# A nanobody against lamprey pleckstrin homology domain-containing family J member 1

The surface this nanobody covers takes in the target's N-terminal tail, a short helix, and several strands with their neighboring loops. The target is pleckstrin homology domain-containing family J member 1, from lampreys (Petromyzontidae).

Target sequence: MRYNERELVSLAGQPCQRQARVQMRAWAAGKREGYKERNIKLVMNFLFYFRVDETEPVGALVLEECEVERNSLPNSNCFSLVYRGGTEQRYCFVCSSISECDEWMKLLARASYERMRRRAIGLREEIRQRTGKDPLEQYGISDESRFQLAQRKL

Starting nanobody: QVQLQESGGGLVQAGGSLRLSCAVSGSLGGDNILGWYRQAPGKQREFVASITSGGSTNYRDSVKGRFTISRDNAKNTVYLQMNSLKPEDTAVYYCNALESLSSRLRVIRFYWGQGTQVTVSS

Here is the predicted structure of the unmutated complex.
Amino acid sequence: MRYNERELVSLAGQPCQRQARVQMRAWAAGKREGYKERNIKLVMNFLFYFRVDETEPVGALVLEECEVERNSLPNSNCFSLVYRGGTEQRYCFVCSSISECDEWMKLLARASYERMRRRAIGLREEIRQRTGKDPLEQYGISDESRFQLAQRKL
Amino acid sequence: QVQLQESGGGLVQAGGSLRLSCAVSGSLGGDNILGWYRQAPGKQREFVASITSGGSTNYRDSVKGRFTISRDNAKNTVYLQMNSLKPEDTAVYYCNALESLSSRLRVIRFYWGQGTQVTVSS
Repeated sequence: MRYNERELVSLAGQPCQRQARVQMRAWAAGKREGYKERNIKLVMNFLFYFRVDETEPVGALVLEECEVERNSLPNSNCFSLVYRGGTEQRYCFVCSSISECDEWMKLLARASYERMRRRAIGLREEIRQRTGKDPLEQYGISDESRFQLAQRKL
Repeated sequence: QVQLQESGGGLVQAGGSLRLSCAVSGSLGGDNILGWYRQAPGKQREFVASITSGGSTNYRDSVKGRFTISRDNAKNTVYLQMNSLKPEDTAVYYCNALESLSSRLRVIRFYWGQGTQVTVSS
């Protein structure tokens, strides 16, 4: 498992960047469920979803290798998380307003980007420790860029 | 529908042993994780142990060497053998399952049992 599954449930109870009540629907393998009311909660790169007024999660969507899309109508209050690779999976969310939809899309895209960035920093450090060389120095990347990346880990 | 039902809780003296069982009814996807969590009065629920479908285990540090998780895939049951019990182990113990609905565990479903009380007297 790439995630620390033993702590995943504990993460669902941690302070979040944002939570909201939304209508949520899954579509996978050519089948589409109906919309259900969920409390959604963003913690790090995990979007947890809960039955209303419950503290135990129903599920989690990991913001890794996924795309955040607005539904096809412009100015819609709906967005989707799309997982490609093999059979496409799509999770649709109906927000209370267009503005809330915009805020969620920004946060989810940022969380997915920050996960990718943290992984790249970690891989760079592993290569440096094993080889004694910084793989990014051959491309002229500055120490200031390294500091900024490391600072965003917090 | 996946349902989890715990059994085997009770009252035991410090130093004693209990074995918890959790029967899983319904069908979990092949890439799943079964586990145990506990919650003491006034505290948040905390991880105790987990076991993957392939048999890999993880433990909370405070129970390593005292608790053993195992699973019987034929019976769809997960067990927690608890030895050298301490009053600090007193809690409601919950069975848990994580089911992956996608490859690579990017889409996850959680299931919980109702809990079984374990009380360790000093």

All structures and outcomes here come from computation, with no affinity measured. Residues are numbered sequentially along each chain, without an antibody numbering scheme. Every change is in the nanobody, and each variant is compared with the reference, the best design up to that point.

## The helix and the strand edge

What happens when I33T and R106Q are made together? In CDR1, I33 touches target M1 and E5. In CDR3, R106 pairs its backbone with target V62, rests on Y83, and forms a salt bridge and a hydrogen bond with E65. Predicted affinity is higher, and this becomes the reference. Q106 gives up the salt bridge but hydrogen-bonds to the backbone of target E64 and E65. T33 stays against target E5, which gains hydrogen bonds from nanobody Y37 and N96. Either change could be responsible.

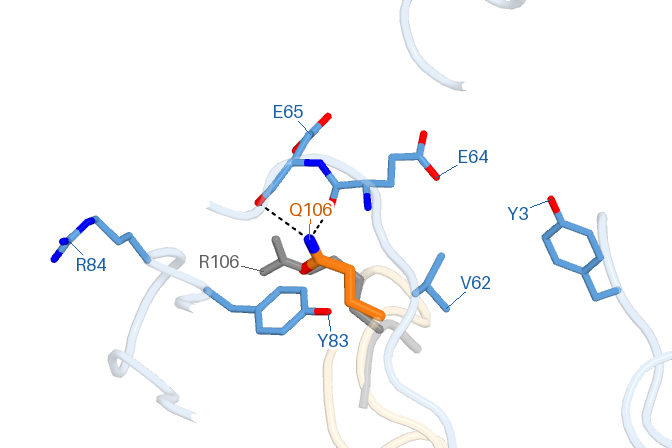
R106Q near target V62, E64, E65 and Y83, with the old side chain gray, the new one orange and the target blue. Here and below, any dashes link polar atoms that lie close in one sampled model; the text follows the consensus of the predictions, so the two can differ.

How does I108V fare? CDR3's I108 lies against target A60, and their backbones are hydrogen-bonded. The change is predicted to be damaging. The pose shifts, and valine only grazes target A60, V62 and Y91. Isoleucine's extra carbon may help seat the loop along the strand.

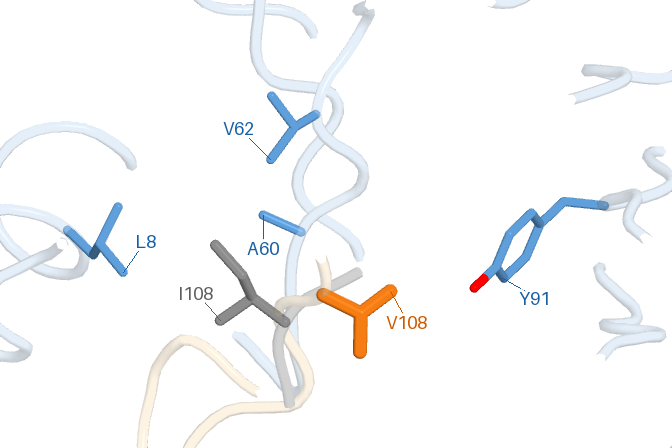
I108V beside target L8, A60, V62 and Y91.

## Around the N-terminal tail

What does S100Y do? S100, in CDR3, has no steady contact with the target. The change is predicted to be advantageous and is carried forward. Tyrosine lies against target R2 and Y3 and hydrogen-bonds to the Y3 backbone, apparently bridging a gap that serine is too short to cross.

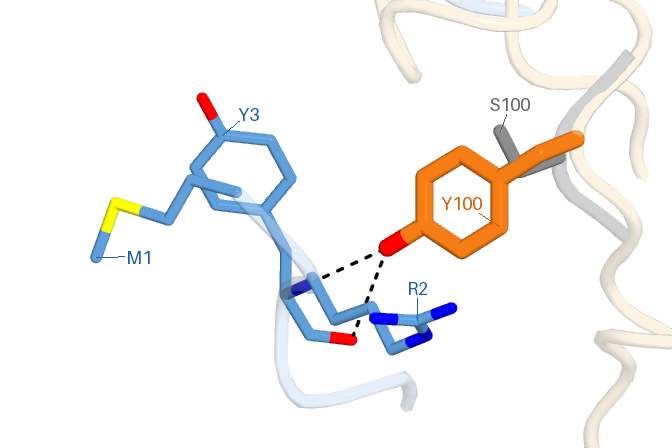
S100Y with target M1, R2 and Y3.

What about N58G with S102D? CDR2's N58 only brushes target N4 and R6, as CDR3's S102 does target Q89. The pair raises predicted affinity and joins the reference. G58 makes no lasting contact and D102 remains marginal, while nanobody Q106 settles against target V62 and loses its bond to E65. These contacts do not clearly explain the gain.

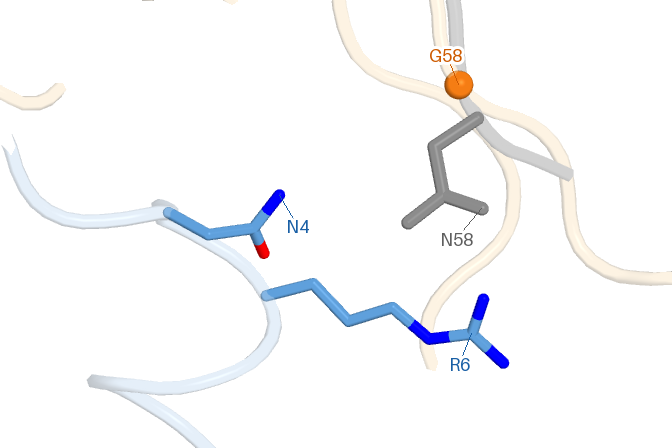
N58G near target N4 and R6.

## Where CDR3 meets the strands and helix

How does the interface respond to Q106Y and I108W? Q106 touches target V62, E64 and Y83, and I108 now touches target Y3 as well as A60. The pair is predicted to be severely damaging. No reliable binding pose emerges. Two large rings may crowd a stretch that pairs closely with the target's backbone, though either alone might be to blame.

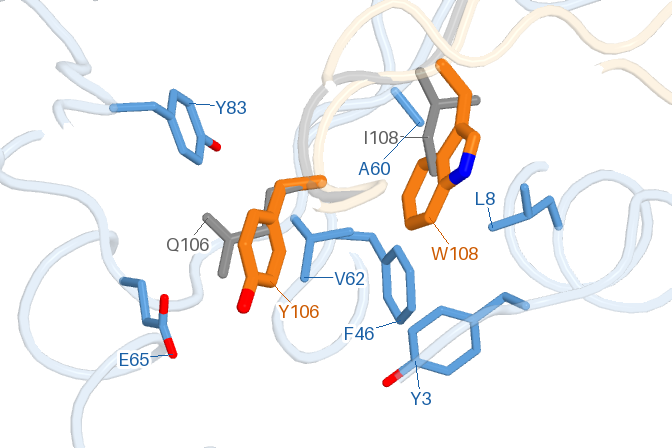
Q106Y and I108W with target Y3, A60, V62, E65 and Y83.

And I108P with R109L? I108 makes the backbone bond to target A60, and R109 rests on target V58. Predicted affinity is far lower, again without a trustworthy pose. Proline lacks an amide hydrogen and constrains the backbone, so it plausibly disrupts the strand pairing. The leucine's share is unknown.

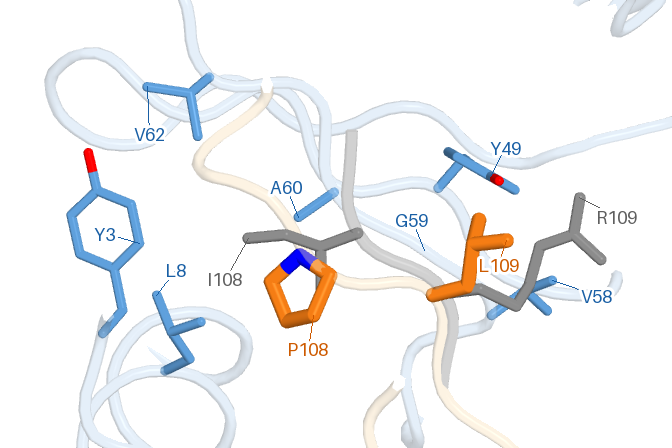
I108P and R109L, laid onto the reference's pose, near target V58, G59 and A60.

What comes of L98Y and S103G? In CDR3, L98 sits against target E5, and S103 skims target G85. This variant is predicted to be strongly damaging. Y98 reaches target L8 and the Y3 backbone, but nanobody T33 loses E5 and I108 loses Y3, while G103 has no steady partner. The ring may displace its neighbors, or glycine may loosen the loop.

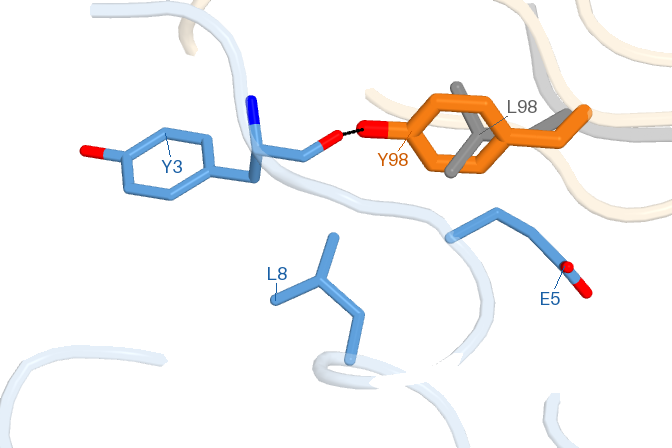
L98Y among target Y3, E5 and L8.

Does F110L make a difference? CDR3's F110 spans target L8 and V9 on the helix and P57, V58 and G59, with a backbone bond to V58. The change is predicted to be tolerated, with no gain, so F110 stays. Leucine loses the helix contacts but keeps the rest, suggesting that the full reach of the ring is dispensable.

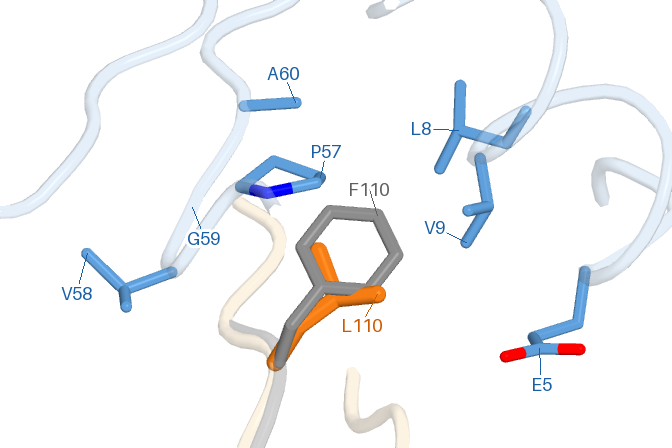
F110L with target L8, V9, P57, V58 and G59.

What if N96Y accompanies F110M? N96, at the base of CDR3, hydrogen-bonds to target E5, while F110 bridges helix and strand. Predicted affinity is lower. M110 keeps target L8, P57 and the V58 backbone bond. Y96 merely leans on target E5, and nanobody Y37 loses that residue too. Leaving the glutamate without these hydrogen bonds is a likely cost, although the methionine may contribute.

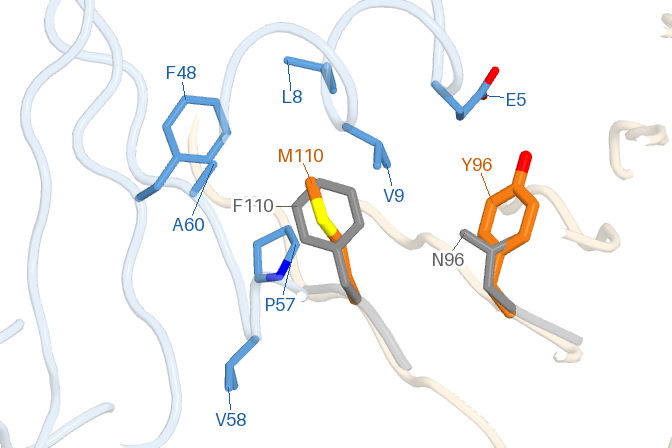
N96Y and F110M near target E5, L8, P57 and V58.

## The CDR3 tip and the target's N-terminal region

How does L101I compare? L101 meets the target through a backbone hydrogen bond to Q89. Predicted affinity is essentially unchanged, and the reference stands. Isoleucine loses the bond and only brushes target Q89 and Y91, so this contact probably contributes little.

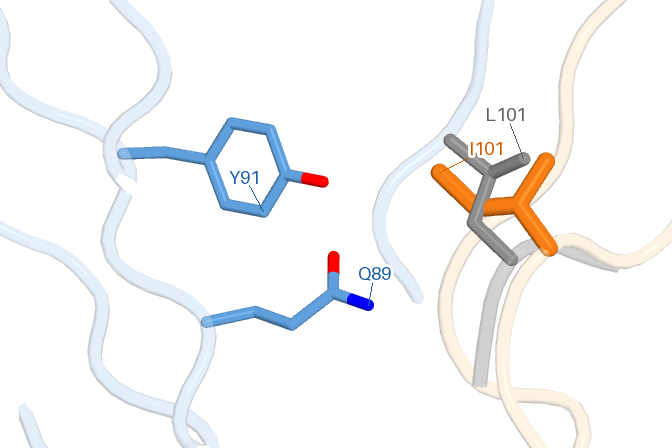
L101I beside target Q89 and Y91.

What is the effect of Y100V? Y100 covers target R2 and Y3 and bonds to the Y3 backbone. Predicted affinity falls sharply. Valine hardly reaches target Y3, and nanobody D31, in CDR1, loses a salt bridge with target R2. Nanobody L105 picks up contacts with Y3, but these do not compensate. The tyrosine seems to hold the tail in place for its neighbors.

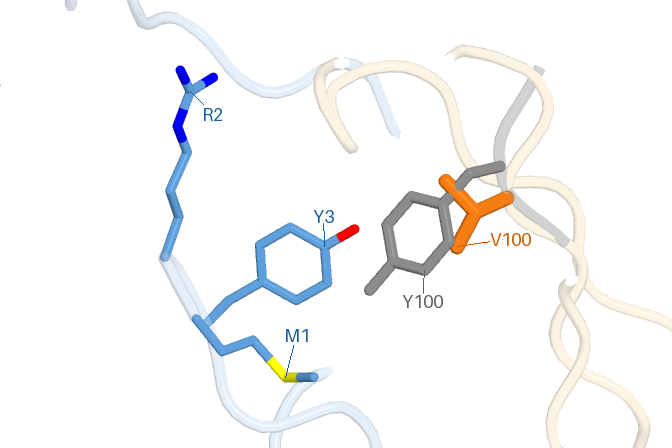
Y100V with target M1, R2 and Y3.

What does L105F bring? CDR3's L105 lies against target M1 and R2. The swap is predicted to be tolerated but no better, so it is not kept. Phenylalanine touches the same residues, suggesting room for a larger hydrophobic group but little more surface to gain.

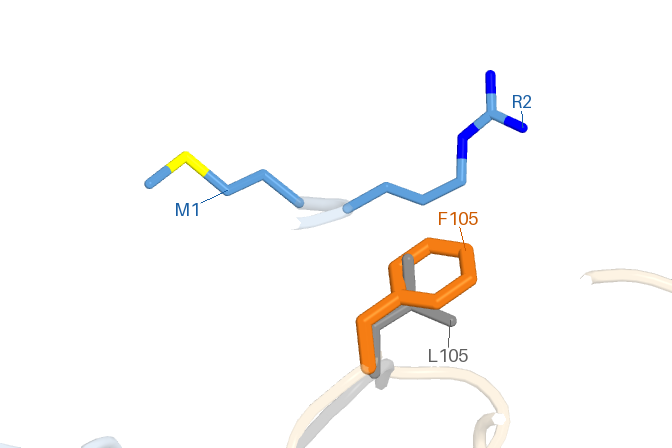
L105F next to target M1 and R2.

How do N96E and F110L fare together? N96 hydrogen-bonds to target E5, and F110 touches both the helix and the stretch around target V58. The combination is predicted to be highly damaging. L110 keeps target P57 and the V58 bond, but E96 puts a negative charge beside target E5, and nanobody Y37 is left bonding to that residue's backbone instead. Since F110L alone is neutral, repulsion between the glutamates is the likely cause.

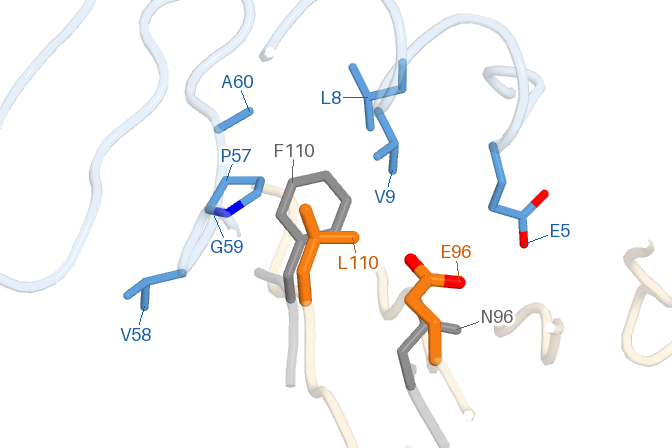
N96E and F110L near target E5, P57 and V58.

What follows from Y100V with V107K? Y100 lies on target R2 and Y3, and CDR3's V107 nestles among target L61, Y83 and Y91. Predicted affinity is much lower, and the complex has no dependable pose. Y100V is already costly alone, though it leaves a pose intact. Forcing a charged lysine into a hydrophobic patch may add to the harm.

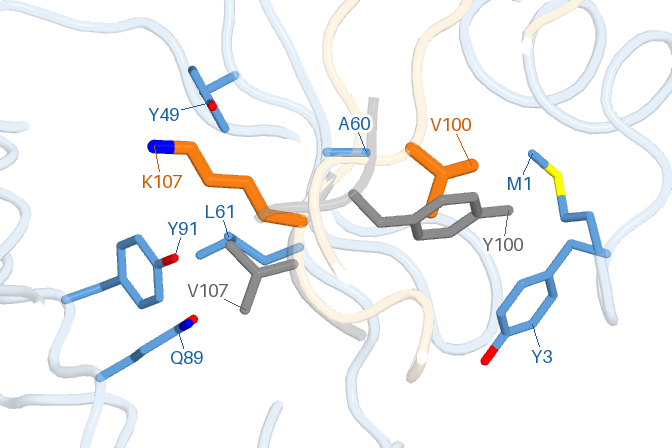
Y100V and V107K with target Y3, L61, Q89 and Y91.

## CDR1 and the loop contacts

What does T33I, a return to the starting residue, do? T33 touches target E5. The reversal is predicted to be damaging, so threonine stays. Isoleucine touches E5 too, leaving no obvious explanation in the contacts. A small polar side chain may simply be a better neighbor for a carboxylate.

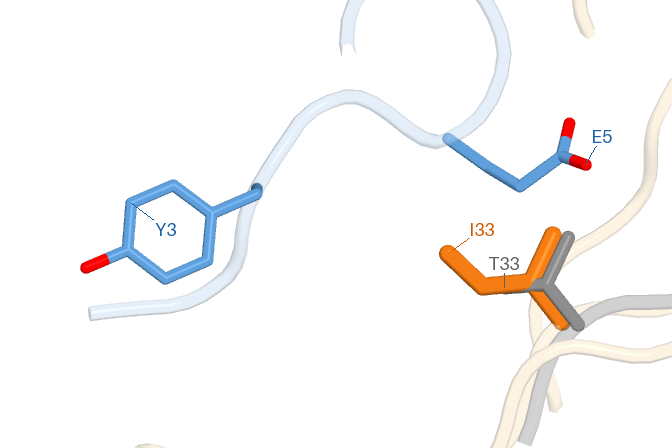
T33I near target Y3 and E5.

What about Y100F with D102S? Y100 contacts target R2 and Y3, including the backbone hydrogen bond, while D102 grazes target Q89. Predicted affinity drops steeply. F100 keeps target R2 but loses Y3, and S102 remains peripheral. Nanobody D31 and L105 also lose contacts with the tail. The missing hydroxyl is a plausible cause, but the effect of removing the aspartate cannot be separated from it.

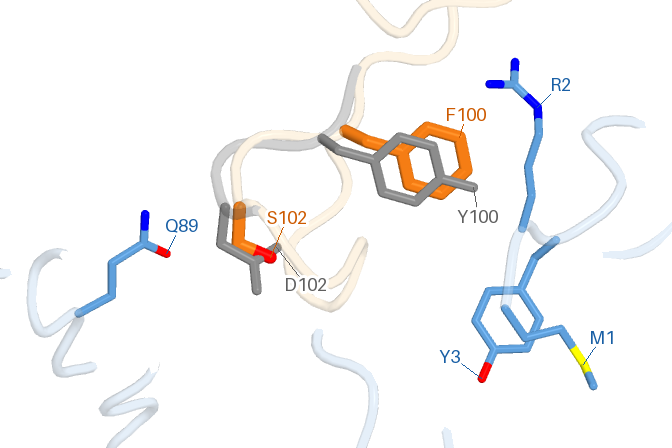
Y100F and D102S with target M1, R2, Y3 and Q89.

How do R104W and V107T compare with the reference? CDR3's R104 forms a salt bridge with target E65 and touches G85, while V107 sits among target L61, Y83 and Y91. The pair is predicted to be tolerated, without displacing the reference. W104 gives up the salt bridge and hydrogen-bonds to the backbone of target G85. T107, shaped much like valine, keeps the same neighbors and bonds to target Q89. Gains and losses may balance.

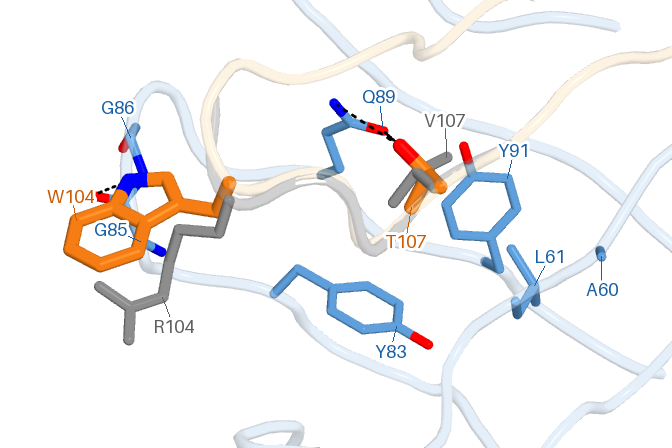
R104W and V107T with target L61, Y83, G85, Q89 and Y91.

What happens with D31M and T33V? D31 forms a salt bridge with target R2, and T33 rests on target E5. Predicted affinity is lower, and the variant is set aside. M31 finds no steady partner. V33 still touches target E5, but nanobody Y37 and N96 lose their hydrogen bonds to it. Losing either the charge or the hydroxyl could account for the decline.

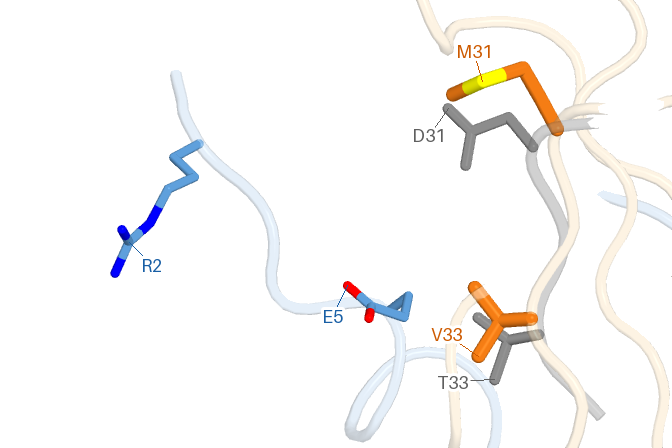
D31M and T33V beside target R2 and E5.

## The whole interface

The best design carries I33T, N58G, S100Y, S102D and R106Q. Its predicted affinity is far higher than that of the starting nanobody, and its interface is modelled with confidence.

Final nanobody: QVQLQESGGGLVQAGGSLRLSCAVSGSLGGDNTLGWYRQAPGKQREFVASITSGGSTGYRDSVKGRFTISRDNAKNTVYLQMNSLKPEDTAVYYCNALEYLDSRLQVIRFYWGQGTQVTVSS

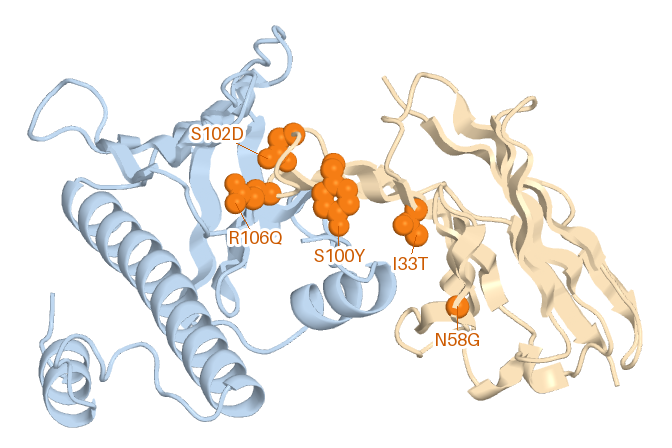
The final complex, with the target pale blue, the nanobody pale orange and the changed side chains as orange spheres.

The predictions favor a CDR3 that runs along the target's strand, with nanobody positions 106, 108 and 110 pairing their backbones with target V62, A60 and V58. Glutamine suits 106, isoleucine is preferred to valine at 108, and phenylalanine or leucine serves at 110. Position 107 appears to suit a compact side chain against target L61, Y83 and Y91. Framework residues Y37, R45, F47 and W112 complete the interface around target E5, R6, V9 and E56, though none is varied here.

At the target's N-terminus, the predictions favor nanobody Y100 against R2 and Y3, with D31 pairing with R2. Target E5 seems best served by neutral polar neighbors: nanobody T33, Y37 and N96. Positions 101 and 105 accept the similar hydrophobic residues tried.

The clearest things to avoid are a small residue at 100, isoleucine at 33, valine at 108 and a negative charge at 96. Bulky rings at 96, 98, 106 or 108, proline at 108 and lysine at 107 also look unfavorable in the predictions, although each is seen only alongside another change.